# Reading a minibinder interface through its mutations

The target is an SH3 domain-containing protein from Sphingomonas.

Target sequence: MPIDLRVDAVRGDLADVDLADRVFAPHYAKACAFNVIATTELRAAPSAEAETMVSLNPGEQFDLLDISGGWGWGRSAGAVGYVVSNAIEPL

Starting binder sequence: MSKKEFEERYKILKEYTKNMTDEEIIEEFYYVADQAEGSKGDPEAHDKLRKNLYLLFLLLQKKGLATKEMFEKVMANQ

All structures and effects described here come from computation, and none has been measured by experiment.

## 1. L55->A

Does L55->A, in the binder's third helix, sacrifice binding strength?

Result: Yes, predicted strength falls sharply. L55 only grazes target F24, yet with alanine the complex cannot be modelled reliably. So light a contact hardly explains the loss, and the leucine may also support the binder's own fold. The starting design remains the incumbent, the best design so far.

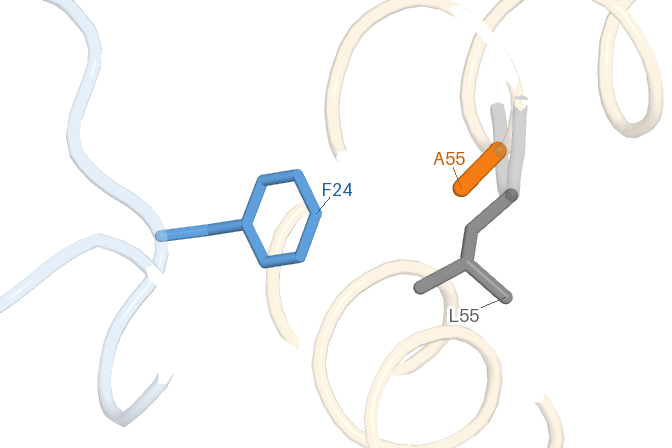
L55->A beside target F24, with the old side chain in gray, the new one in orange and the target in blue. Dashes in these pictures mark polar contacts in a single prediction; some don't hold up in repeat predictions, and the text doesn't count them.

## 2. V32->L

Could V32->L, in the second helix, boost the binder's affinity for the target?

Result: Yes, predicted binding improves greatly. Valine makes no consistent contact with the target, while the longer leucine just reaches target Y28. That touch seems too small to account for the gain, though leucine also suits a helix better and may steady the binding face. This mutant becomes the incumbent.

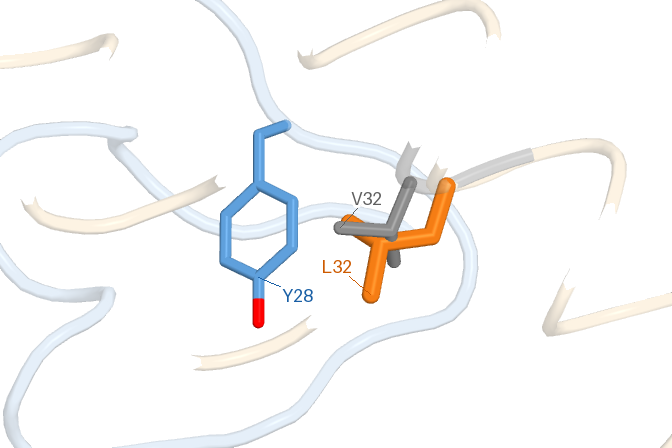
V32->L beside target Y28.

## 3. R9->I

Does R9->I, in the first helix, hurt or help binding?

Result: It hurts badly in the prediction. Binder R9 lies against target D21, and with isoleucine no dependable arrangement of the two proteins emerges. A short, branched hydrocarbon is plausibly a poor substitute for a long, positively charged side chain beside an aspartate. R9 stays.

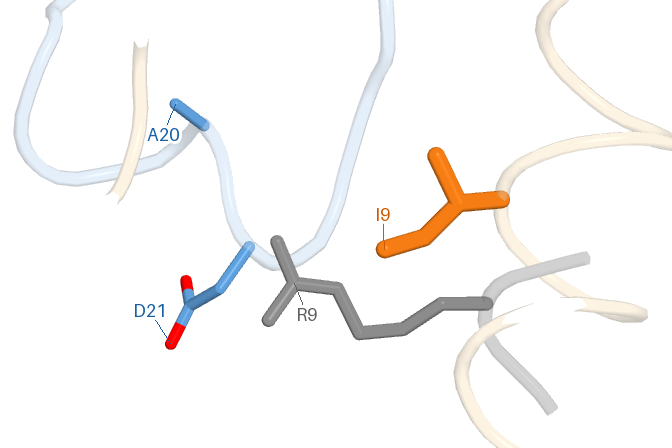
R9->I with target A20 and D21.

## 4. Y31->D

How would you characterise the binding outcome of Y31->D, in the second helix?

Result: Predicted binding improves. Binder Y31 rests against target P26 and H27 and hydrogen-bonds to the histidine, whereas aspartate keeps no regular contact. The contacts do not explain the gain, but they show that a residue can touch the target without being needed. The incumbent now carries V32->L + Y31->D.

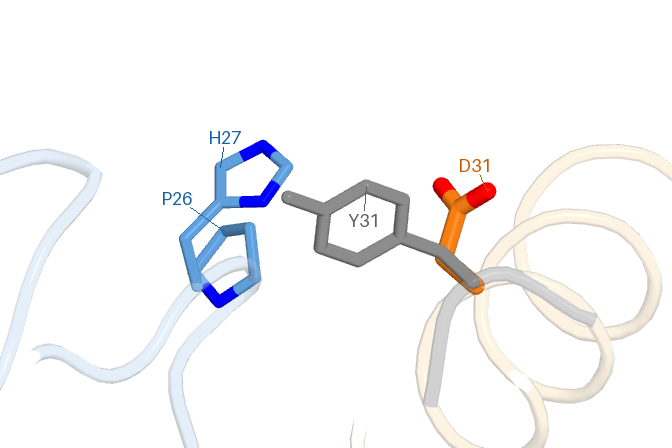
Y31->D with target P26 and H27.

## 5. L49->F

How does the L49->F mutant, altered in the third helix, bind compared with the incumbent?

Result: It is predicted to bind far more weakly. Phenylalanine keeps the leucine's contacts with target V17 and Y28 and adds A20, but its neighbours pay. Binder Q35 loses its hydrogen bond to the target P26 backbone, binder N52 loses its bond to target Y28, and binder A45 leaves target V17. The ring is probably too bulky here, and L49 is kept.

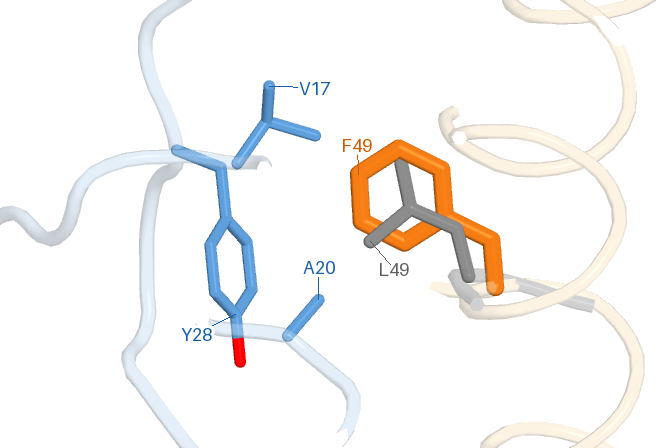
L49->F with target V17, A20 and Y28.

## 6. E24->Q

Is E24->Q, in the second helix, tolerated without loss of affinity?

Result: Yes, computed affinity is about the same. Neither glutamate nor glutamine at binder position 24 engages the target consistently, so removing this charge appears to matter little. With nothing gained, the incumbent stands.

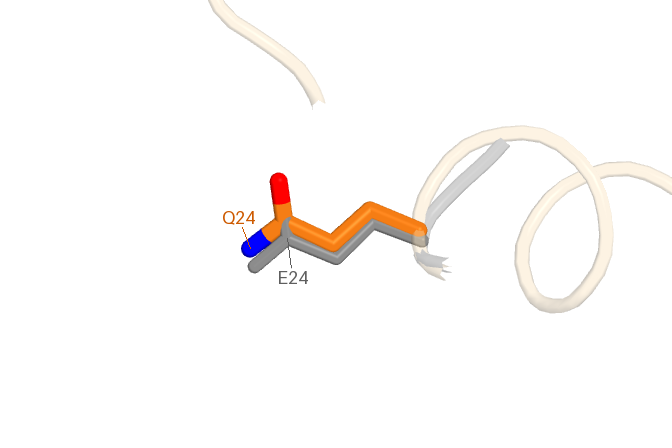
E24->Q, with no target residue near enough to be drawn.

## 7. L13->E

Does L13->E, in the first helix, cost binding strength?

Result: Yes, the predicted cost is severe. Binder L13 sits against the ring of target F24, and the glutamate mutant yields no trustworthy complex. The likely reason is that a carboxylate is expensive to take out of water and offers little to a nonpolar ring. The mutation is dropped.

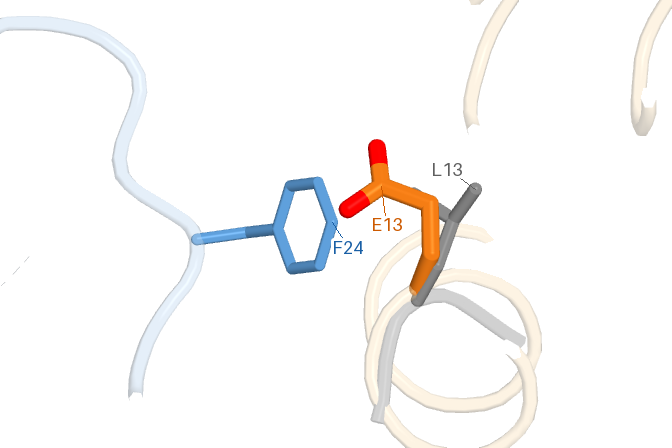
L13->E beside target F24, with the mutant superimposed on the earlier design's pose.

## 8. R9->K

Could R9->K, in the first helix, strengthen binding?

Result: No, it is expected to weaken binding greatly. Lysine still lies against target D21, but the binder shifts on the target. Since both isoleucine and lysine fare badly, positive charge alone seems insufficient. The position probably depends on arginine's reach and its flat guanidinium group, which can donate hydrogen bonds in several directions. R9 is retained.

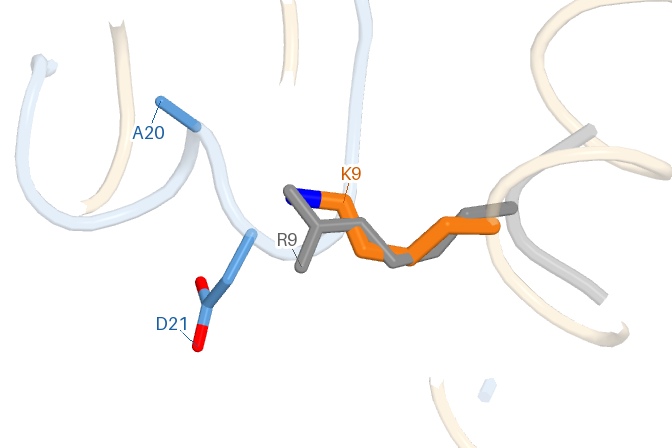
R9->K with target A20 and D21.

## 9. N52->L

Does N52->L, in the third helix, help or hurt the binder's hold on the target?

Result: It hurts, and the predicted loss is large. Binder N52 hydrogen-bonds to the backbone of target A20 and to target Y28, while also leaning on F24. With leucine, the binder has no reliable placement. Leucine is similar in size but its side chain cannot hydrogen-bond, which suggests that the amide matters. The incumbent is unchanged.

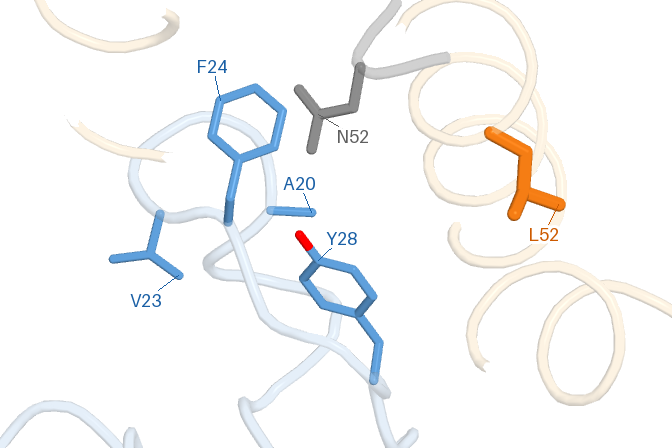
N52->L with target A20, V23, F24 and Y28, the mutant superimposed on the earlier design's pose.

## 10. Y16->A

What is the binding outcome of Y16->A, in the first helix?

Result: Predicted binding is heavily impaired. Binder Y16 covers target F24 and A25, whereas alanine touches only F24. Binder E28 picks up a contact with F24, but this apparently cannot replace the broad surface of an aromatic ring. Y16 stays.

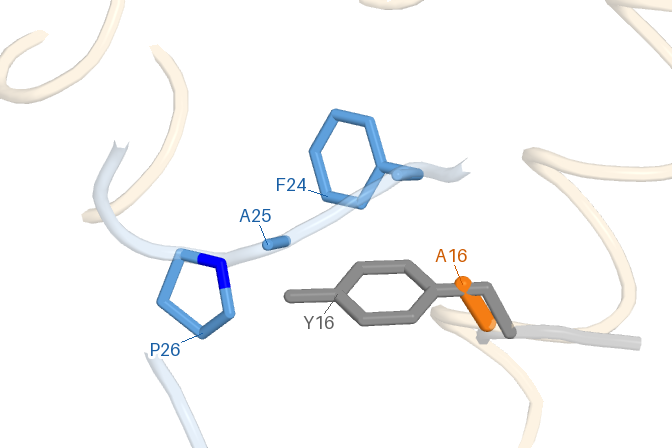
Y16->A with target F24, A25 and P26.

## 11. N52->V

How does the N52->V mutant, changed in the third helix, compare with the incumbent?

Result: Its modelled binding is much weaker. Valine keeps none of the asparagine's contacts with target A20, F24 and Y28. The binder also slips, and its K48 no longer rests on target A20. As with leucine, a side chain unable to hydrogen-bond seems unable to hold this spot, and N52 is kept.

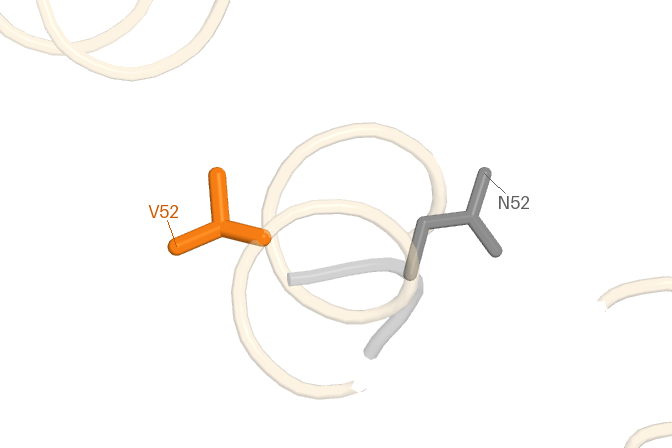
N52->V, with the old binder superimposed on the new pose and no target residue near enough to be drawn.

## 12. N52->E

Can the third helix accept N52->E without losing affinity?

Result: No, predicted affinity drops steeply. The binder docks differently, and glutamate makes no lasting contact with the target. Although polar, it is longer than asparagine, negatively charged and unable to donate a hydrogen bond to a backbone carbonyl. Leucine, valine and glutamate together point to a need for a compact, neutral amide. The incumbent holds.

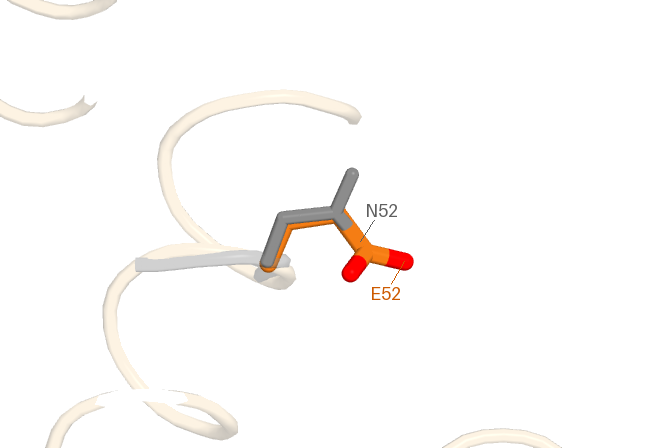
N52->E, with the old binder overlaid on the new pose and no target residue within drawing range.

## 13. L13->I

Does L13->I, in the first helix, give up binding strength?

Result: Yes, a great deal in the prediction. Isoleucine still meets target F24, and binder L32 now does too, but binder I12 loses the ring. Leucine and isoleucine have the same atoms and branch at different points, so shape appears to matter as well as nonpolar character. L13 remains.

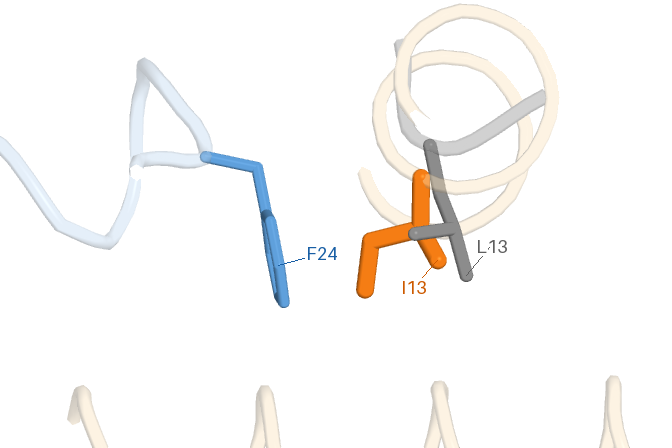
L13->I beside target F24.

## 14. L13->V

Might L13->V, at the same position, raise affinity?

Result: No, computed affinity falls, though less than with isoleucine or glutamate. Valine touches target F24, binder L32 again joins in, and this time binder I12 keeps its contact, which may explain the milder loss. Both valine and isoleucine branch next to the backbone, and neither seems to reproduce leucine's fit. The mutation is not kept.

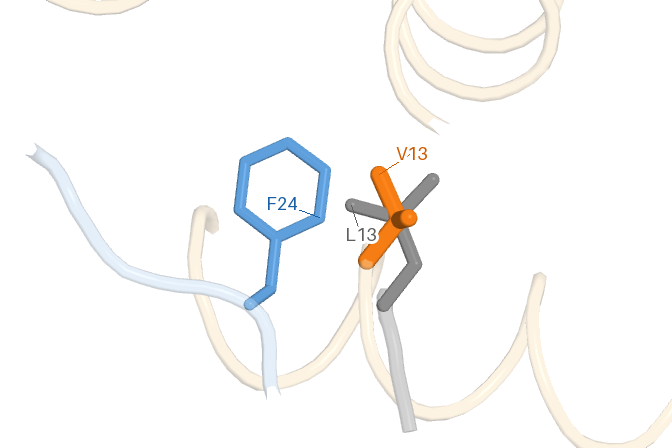
L13->V beside target F24.

## 15. A45->Y

Does A45->Y, in the third helix, hurt or help?

Result: It is predicted to hurt greatly. Alanine touches only target V17, while tyrosine also reaches target K30 and hydrogen-bonds to the target Y28 backbone. Binder L32 gains contact with target Y28, and binder Q35 with target H27. However, binder K48 loses its hydrogen bond to the target D18 backbone and its contacts with A20 and D21. The large ring probably levers this helix away, and A45 stays.

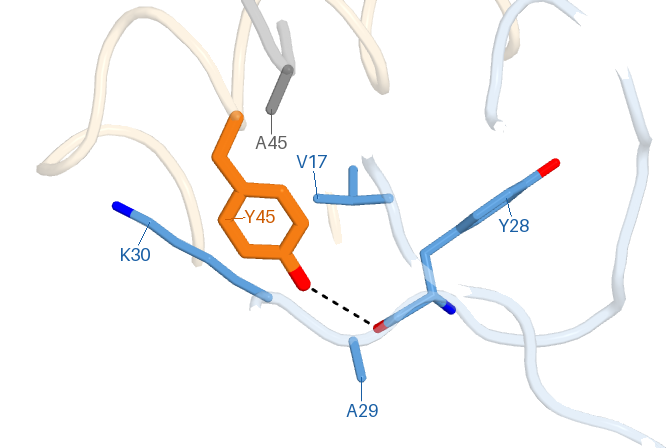
A45->Y with target V17, Y28, A29 and K30.

## 16. E28->Q

How would you describe the effect of E28->Q, in the second helix, on binding?

Result: Predicted binding is essentially unchanged. Binder E28 only brushes target A25 and P26, and glutamine forms a hydrogen bond to the P26 backbone. An exposed hydrogen bond often just replaces one with water, which may be why this one brings no clear benefit. The incumbent stands.

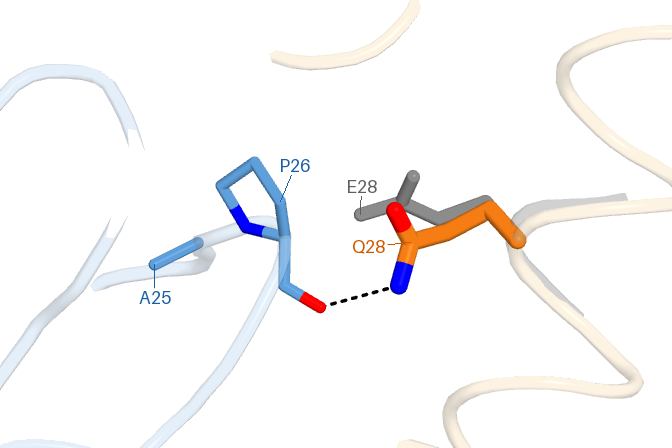
E28->Q with target A25 and P26.

## 17. Y16->N

How does binding with Y16->N, in the first helix, compare with that of the incumbent?

Result: It is predicted to be far weaker. Asparagine loses the tyrosine's contacts with target F24 and A25, and the binder settles in another orientation. Both smaller replacements, one nonpolar and one polar, do poorly, which suggests that the ring's large surface is what counts. Y16 is retained.

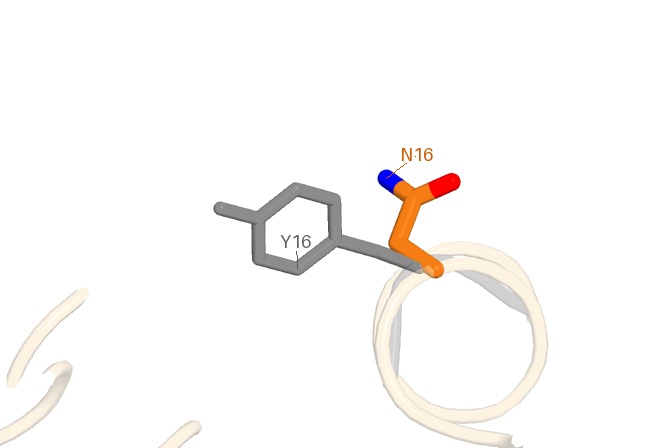
Y16->N, with the old binder superimposed on the new pose and no target residue close enough to be shown.

## 18. E28->Y

Is E28->Y, in the second helix, tolerated with affinity intact?

Result: Yes, and predicted affinity even improves. Where glutamate barely reaches target A25 and P26, tyrosine lies against both and hydrogen-bonds to the A25 backbone. Glutamine also made a backbone hydrogen bond but gained nothing, so the ring's packing on these small nonpolar residues is the likelier source of the benefit. This mutant becomes the incumbent.

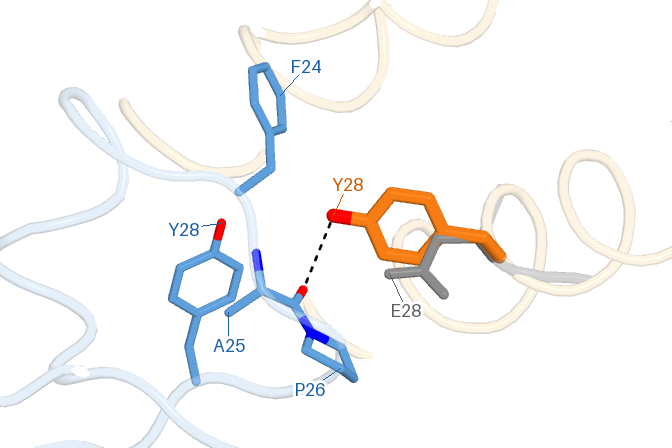
Binder E28->Y with target F24, A25, P26 and Y28.

## 19. I12->M

Does I12->M, in the first helix, sacrifice binding strength?

Result: No, predicted strength is roughly preserved. Methionine rests against target F24 just as isoleucine does, so this position seems more forgiving of shape than its neighbour, binder L13. Without a gain, the incumbent keeps I12.

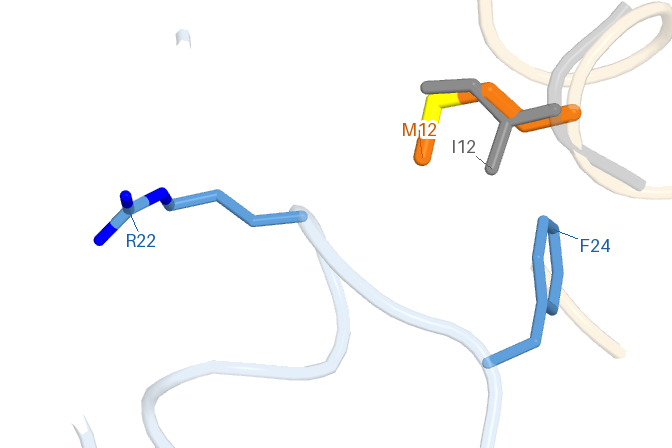
I12->M with target R22 and F24.

## The best design and what the target wants

The best design carries V32->L + Y31->D + E28->Y. Its predicted binding is far better than that of the starting design, and its interface is modelled with confidence.

Final binder sequence: MSKKEFEERYKILKEYTKNMTDEEIIEYFYDLADQAEGSKGDPEAHDKLRKNLYLLFLLLQKKGLATKEMFEKVMANQ

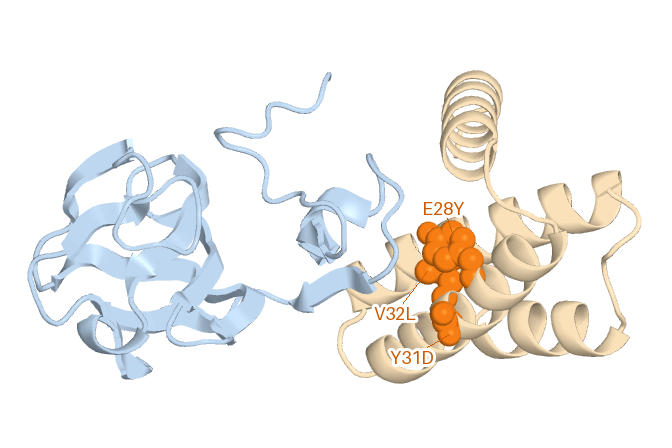
The whole final complex, with the target in pale blue, the binder in pale orange and the side chains that differ from the start as orange spheres.

The predictions favor a nonpolar cradle around target F24, with leucine at binder position 13, a large ring at 16, and isoleucine or methionine at 12. Tyrosine at binder position 28 extends this cover over target A25 and P26. Leucine is also favored at binder positions 32 and 55, although their direct contacts are slight, and aspartate is preferred to tyrosine at 31.

The predictions also favor specific polar groups facing the target's backbone. In the final model, binder R9 hydrogen-bonds to the backbone of target A20, D21 and R22, and binder N52 bonds to the A20 backbone and to target Y28. Binder Q35 bonds to the backbone of target P26 and Y28, binder K48 bonds to that of target D18, and binder D42 forms a salt bridge with target K30, though Q35, K48 and D42 are never mutated here. Against target V17, modest side chains do best, with alanine at binder position 45 and leucine at 49.

What the predictions disfavor, in the binder, is replacing R9 or N52, shrinking Y16 or L55, putting a charge or a branch next to the backbone at position 13, and adding aromatic bulk at 45 or 49, where new contacts come at the expense of existing ones.